The target is a bacterial SnoaL-like domain-containing protein.

Target sequence: MPDRERVLDFIACVKAGKFVEAIERFYTGDATMQENAHPPRGGRDALAKSERKVLETSRIVTREADWFLVDGDRSVVNWVFEITGPDGKTRVMNEMACQDWQGDLIHRERFYYDPASVTEAGEKP

Starting binder sequence: MAFLQVLLMELEAWLKDPDLLKSKEYTEEIIEIYEFAAEMYRYDPEAHKKIVDFISKLYEIKRQF

Folding the sequences together gives this model.
Amino acid sequence: MPDRERVLDFIACVKAGKFVEAIERFYTGDATMQENAHPPRGGRDALAKSERKVLETSRIVTREADWFLVDGDRSVVNWVFEITGPDGKTRVMNEMACQDWQGDLIHRERFYYDPASVTEAGEKP
Amino acid sequence: MAFLQVLLMELEAWLKDPDLLKSKEYTEEIIEIYEFAAEMYRYDPEAHKKIVDFISKLYEIKRQF
Repeated sequence: MPDRERVLDFIACVKAGKFVEAIERFYTGDATMQENAHPPRGGRDALAKSERKVLETSRIVTREADWFLVDGDRSVVNWVFEITGPDGKTRVMNEMACQDWQGDLIHRERFYYDPASVTEAGEKP
Repeated sequence: MAFLQVLLMELEAWLKDPDLLKSKEYTEEIIEIYEFAAEMYRYDPEAHKKIVDFISKLYEIKRQF
């Protein structure tokens, strides 16, 4: 049910590094996030709180939304993030983020990534 | 965003420089986050053990304030 422009607005928010704002603006109150096969975690306010906490200890930059697809109530975005931790080291994470929309709000989101493929910036695989 | 994976990455950083844990209250906040992470990794024994061992070290650091 989201139009393509709504999905593009969501993508632009995350590309701008406004991760907490994205959760507050684009997710339902009972939204859930799940990483790989780990248990889902949820509630928009809890998700925003957790995101705020990580941003206190790590700097996360959206390098690129490499590509995305939108079809009906679903979208998929291929994100590339640079993550600089408390040690000052930057690592690159490539993930697939899949959204189930409920109207103009994301109700469920699942992230797929290979944990073994996280690399330091500037390293060649 | 892969929140849980970022927590595993940060765990290694905390182990190398515990001075980044600036107060008793801040250390308690970090403990709460990693206790949540331990529950999320309950079906991954290697990651779970690593997180639990780190939480034990965080409690030791907290006691030193």

All structures and binding outcomes described here are computational predictions, and none has been confirmed by measurement.

## Design 1: W14->I

With the starting binder as the first working design, W14->I keeps predicted affinity near baseline. In binder helix 1, W14 rests against target T57 and P86, whereas isoleucine only grazes P86. The large indole ring therefore seems dispensable in this setting. The change is not carried forward.

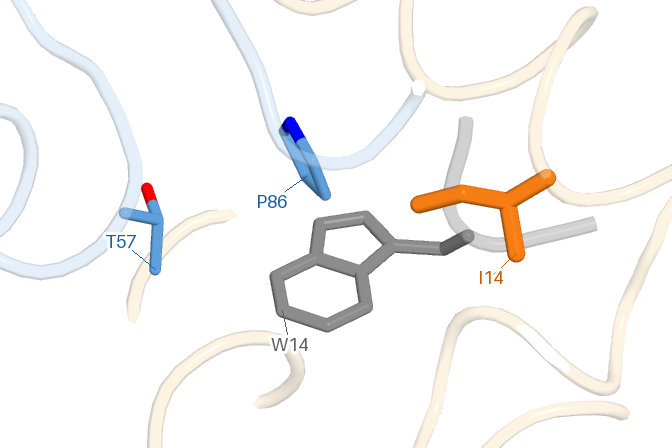
W14->I beside target T57 and P86, with the old side chain in gray, the new one in orange and target residues in blue. Each close-up shows one of several predicted models, with close polar atoms joined by dashes; some don't hold up in repeat predictions, and the text doesn't count them.

## Design 2: A2->R and M9->Q

Judged against the working design, the variant with A2->R and M9->Q has a predicted hold that is neither firmer nor looser. In the binder's N-terminal loop, A2 contacts target M93 and Y113 and hydrogen-bonds to E95 through its backbone. Arginine instead lies against target F81 and M93 and forms a salt bridge with E95. In helix 1, glutamine gives up most of methionine's packing against target I83 and R91. The effects may cancel or may both be small, and neither change is kept.

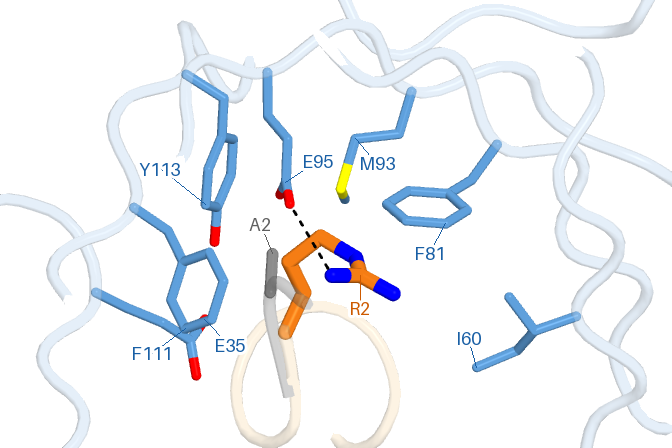
A2->R among target F81, M93, E95 and Y113.

## Design 3: F36->E

Following F36->E, predicted binding is essentially unaltered. In binder helix 2, F36 leans on target R41. Glutamate could in principle pair with that arginine, but it only brushes target R41 and S50 and forms no salt bridge. The working design retains F36.

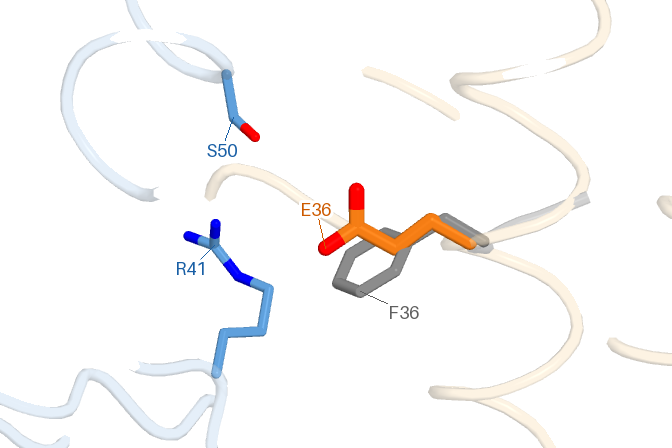
F36->E near target R41 and S50.

## Design 4: L7->Y and M9->R

Computationally, the binder carrying L7->Y and M9->R binds less well than the working design. Both positions are in helix 1, where L7 lightly touches target V54 and M9 lies against target I83 and R91. An arginine near target R91 might be repelled, but the variant cannot be placed reliably on the target, so its contacts offer no explanation. Both changes are dropped.

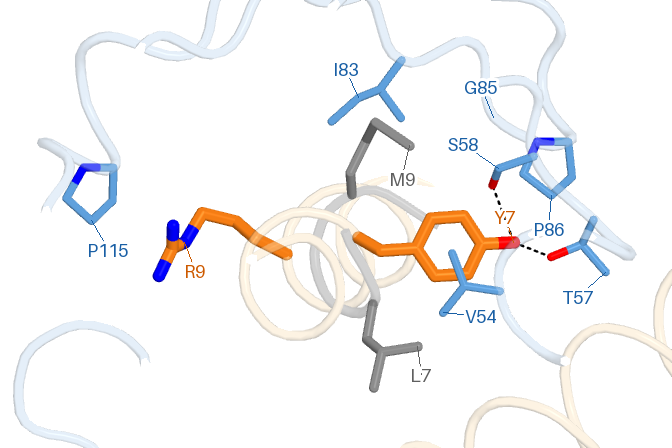
L7->Y and M9->R with target V54, T57, I83 and P86.

## Design 5: M1->S and Y41->H

M1->S and Y41->H together bring a predicted loss in complex formation. At the binder's N terminus, M1 sits against target E51, I60 and F81, while Y41 in binder helix 2 meets target H38. Serine offers far less nonpolar surface than methionine, which could matter here. However, the variant's binding geometry is uncertain, and the two effects cannot be separated. Neither change is retained.

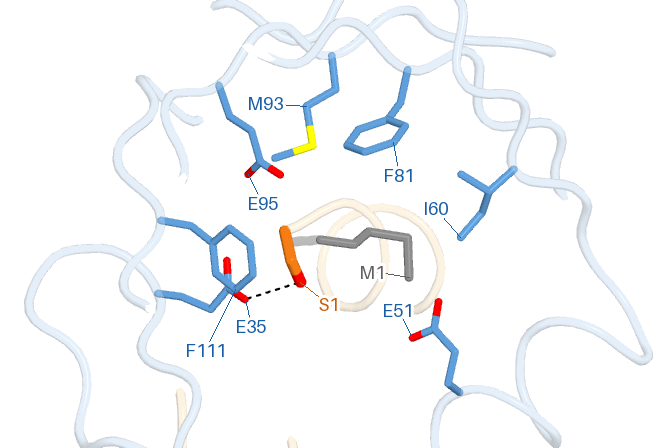
M1->S with target E51, I60 and F81.

## Design 6: F3->Q and E10->T

The predicted outcome of F3->Q with E10->T is no appreciable change in target engagement. Near the start of helix 1, glutamine keeps the backbone hydrogen bond to target E35 and adds hydrogen bonds to R41, S50 and E51, which a phenyl ring cannot make. Farther along, threonine loses glutamate's hydrogen bonds to target T57 and S58. A gain at one site may be masking a loss at the other. The working design stays as it is.

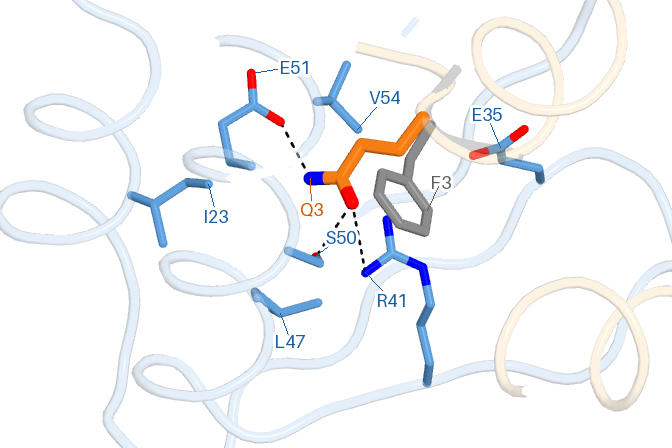
F3->Q among target E35, R41, S50 and E51.

## Design 7: R42->K and H48->R

Relative to the working design, R42->K with H48->R leaves computed affinity at about baseline. In the binder loop after helix 2, lysine preserves the positive charge but touches target P39 more lightly than arginine does. Binder position 48, in helix 3, has no persistent target contact with either side chain. These apparently peripheral changes are not kept.

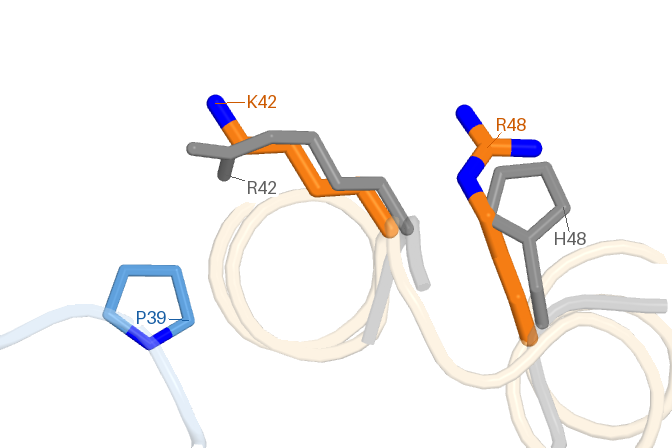
R42->K and H48->R, shown with target P39.

## Design 8: F3->Q

The variant with F3->Q alone is predicted to hold the target more firmly than the working design does. Phenylalanine lies against target R41, S50 and V54. Glutamine hydrogen-bonds to target R41, S50 and E51 while preserving the backbone bond to E35. Its amide can both donate and accept hydrogen bonds, which plausibly suits this polar patch. The comparison with design 6 suggests that E10->T offsets the benefit there. F3->Q enters the working design.

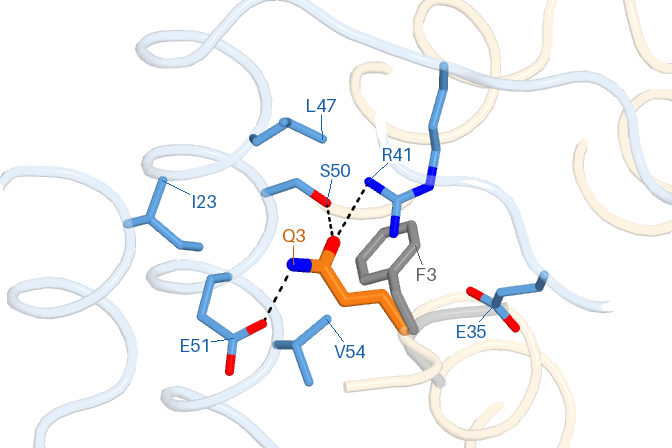
F3->Q beside target R41, S50, E51 and V54.

## Design 9: L20->G and D44->S

Following L20->G and D44->S, predicted binding is sharply reduced. Both positions lie in binder loops. Glycine removes leucine's contact with target D87 and may make its loop more flexible. Serine keeps aspartate's hydrogen bond to target H38 but lacks its charge and its packing against target H38 and P39. Either change could account for the loss, and both are discarded.

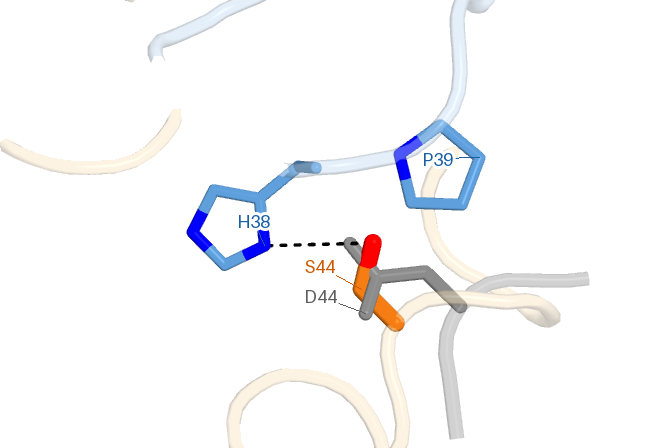
D44->S beside target H38 and P39.

## Design 10: M1->F and I33->D

In the computation, the binder with M1->F and I33->D binds far less favorably than the working design. The N-terminal phenylalanine keeps methionine's contacts with target I60 and F81 and also reaches F19, E51, V54 and L55. In helix 2, aspartate replaces isoleucine's packing against target K53 with a salt bridge. These contacts do not explain the loss, although aspartate is a poor helix former and might destabilize the binder. Neither change is kept.

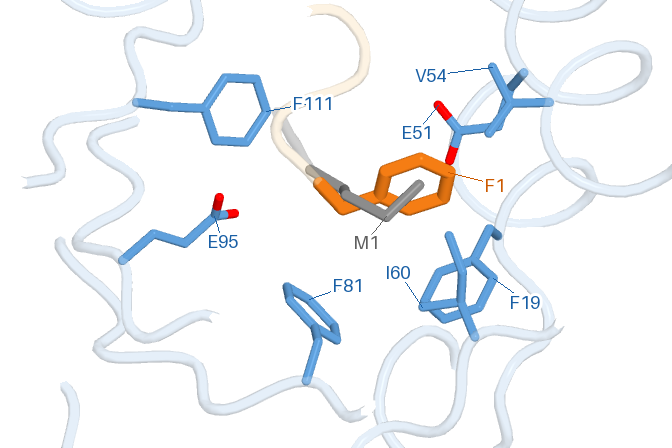
M1->F among target F19, E51, V54, I60 and F81.

## Design 11: Q3->Y and F36->D

For Q3->Y with F36->D, the predicted consequence for complex formation is a loss. Tyrosine retains the backbone bond to target E35 and rests against R41, S50 and V54, but it lacks glutamine's other hydrogen bonds. Binder F36, which in the working design contacts target K49, S50 and K53, becomes an aspartate with no lasting target contact. Both sites give up interactions, so neither can be singled out. The pair is not carried forward.

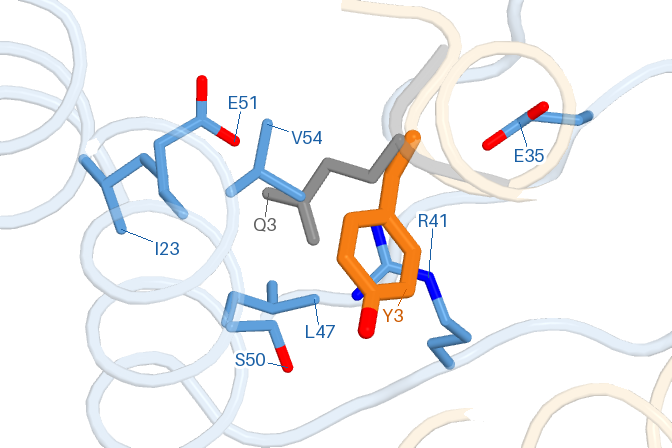
Q3->Y with target E35, R41, S50 and V54.

## Design 12: M1->S and W14->F

The modelled outcome of M1->S with W14->F is weaker engagement of the target. Serine hydrogen-bonds to target E35 and E95 and touches F111, but it leaves the nonpolar I60 and F81. Binder Q3 also loses its backbone bond to target E35. At binder position 14, phenylalanine keeps contact with target P86 but not T57. Since design 1 tolerates a smaller residue there, M1->S is the likelier cause, though it is not tested alone. Both changes are set aside.

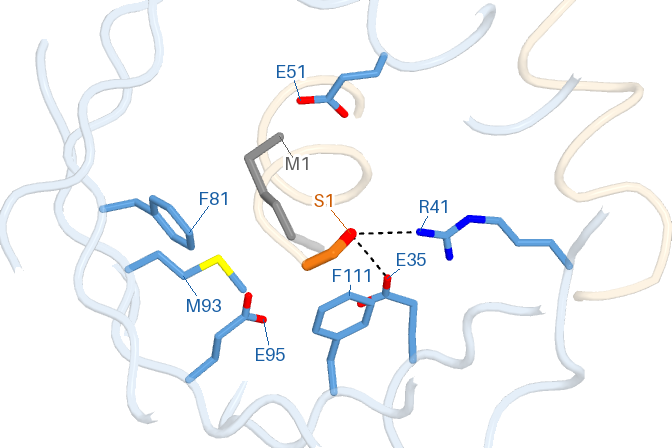
M1->S near target E35, F81, E95 and F111.

## Design 13: E32->R and D44->L

With the working design as the baseline, E32->R plus D44->L greatly lowers predicted affinity. In binder helix 2, E32 only skims target K53, and arginine finds no stable partner. Leucine at binder position 44 still lies against target H38 and P39 but cannot form aspartate's hydrogen bond to H38. Together with design 9, this suggests that the site needs polar bonding and packing together, or the negative charge itself. Neither change is retained.

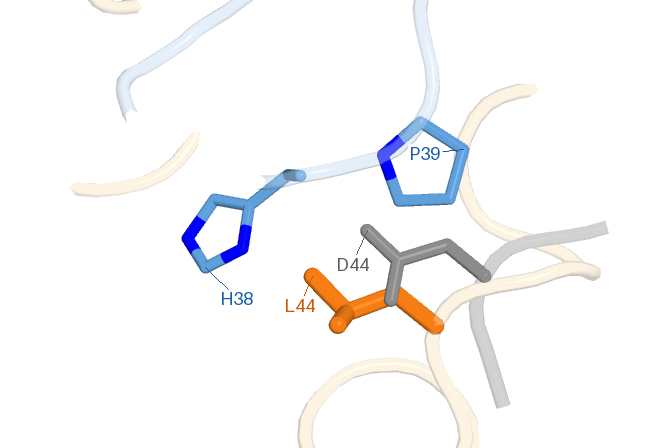
D44->L beside target H38 and P39.

## Design 14: E32->R and F36->D

The variant with E32->R and F36->D is expected to hold the target about as firmly as the working design. Binder R32 again makes no sustained contact, while D36 exchanges phenylalanine's packing against target K49, S50 and K53 for a salt bridge to K53. That bridge, absent in design 11, may compensate for the missing ring. Tolerance of E32->R here also points toward D44->L as the main liability in design 13. The working design is unchanged.

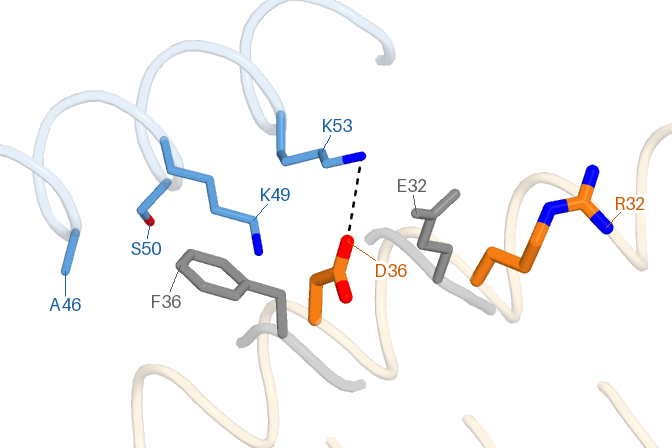
E32->R and F36->D with target A46, K49, S50 and K53.

## Design 15: E10->N and E29->K

Following E10->N and E29->K, predicted binding is enhanced. In helix 1, asparagine keeps glutamate's hydrogen bond to target S58 and its contact with P86, though not the bond to T57. In helix 2, E29 has no steady target contact in the working design, whereas lysine reaches target E56. Reversing the charge near this acidic residue plausibly helps, although no salt bridge appears. Binder Q3 also gains a hydrogen bond to the backbone of target L47. The contributions are not separable, and both changes join the working design.

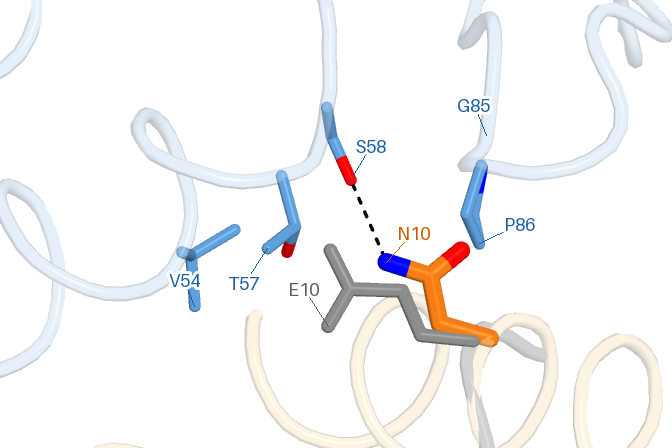
E10->N beside target T57, S58 and P86.

## Design 16: A2->W and M9->E

Computed binding with A2->W and M9->E compares unfavorably with that of the working design. Tryptophan loses alanine's backbone bond to target E95 and extends toward F19, I60 and F81. Binder M1 loses target I60, and binder Q5 loses its backbone bond to target E35, suggesting that the bulky ring displaces the N terminus. Glutamate at position 9 makes only glancing contact with target R91 and V118, against which methionine packs. Either change may contribute, and both are dropped.

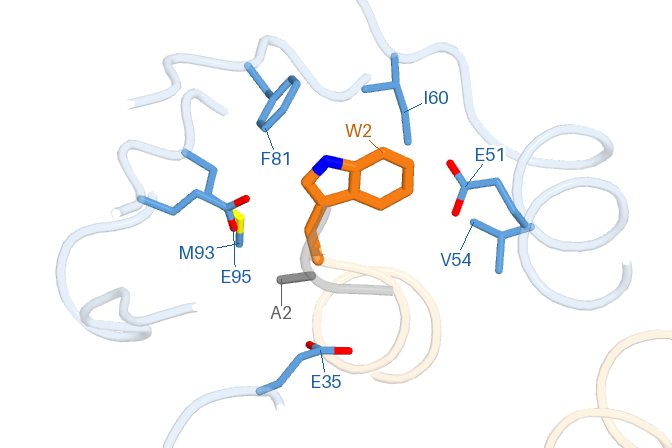
A2->W among target E35, I60, F81, M93 and E95.

## Design 17: Q3->Y

Q3->Y alone makes little predicted difference to complex formation. Tyrosine gives up glutamine's hydrogen bonds to target L47, S50 and E51, keeps the backbone bond to E35, and lies against R41, S50 and V54. Glutamine's hydrogen bonds thus appear replaceable in this background, perhaps by broader packing. The loss in design 11 may therefore depend on F36->D or on the earlier background. The working design keeps Q3.

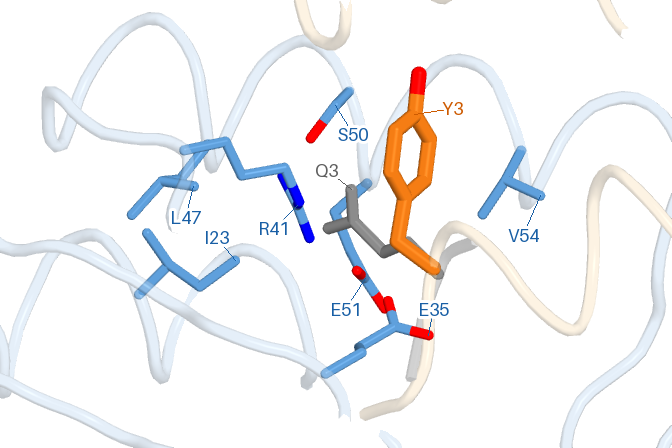
Q3->Y near target R41, L47, S50, E51 and V54.

## Design 18: Q5->F and A13->I

The predicted outcome of Q5->F with A13->I is improved engagement of the target. Both positions lie in helix 1. Phenylalanine keeps glutamine's backbone bond to target E35 and its neighbors M93, Y113, P115 and V118, a largely nonpolar group that probably suits a ring better than an amide. Isoleucine retains alanine's contact with target D87 and also reaches P86. Either or both may supply the gain, and both are carried forward.

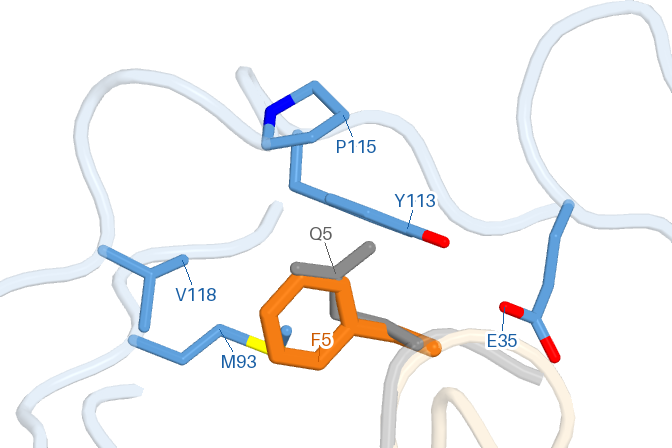
Q5->F among target M93, Y113, P115 and V118.

## Final design and target preferences

Design 18 is the best overall and is predicted to bind far better than the starting binder, with a confidently modelled interface. It carries F3->Q, Q5->F, E10->N, A13->I and E29->K.

Final binder sequence: MAQLFVLLMNLEIWLKDPDLLKSKEYTEKIIEIYEFAAEMYRYDPEAHKKIVDFISKLYEIKRQF

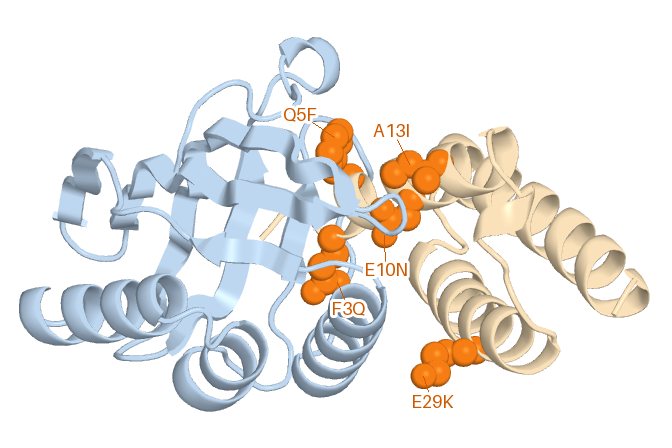
The whole final complex, with the target in pale blue, the binder in pale orange and side chains that differ from the start as orange spheres.

The predictions favor an interface carried by the binder's N terminus and helix 1, with the backbone of positions 3 to 5 bonded to target E35. They favor methionine at position 1 against target I60 and F81, a small residue at 2, and glutamine at 3 beside target S50 and E51, with tyrosine a tolerated alternative. Paired changes support an aromatic ring at 5 against target M93 and Y113, and isoleucine at 13 against target P86. They likewise support asparagine at 10 near target T57 and S58, and lysine at 29 near target E56. Aspartate at 44, facing target H38 and P39, appears worth preserving, while binder positions 14, 36, 42 and 48 accept some substitution.

The predictions disfavor variants that replace binder M1 or D44, put a bulky ring at 2 or 7, or place a charge at 9 or aspartate at 33. Each of these cautions rests on paired changes, so the individual costs remain inferences.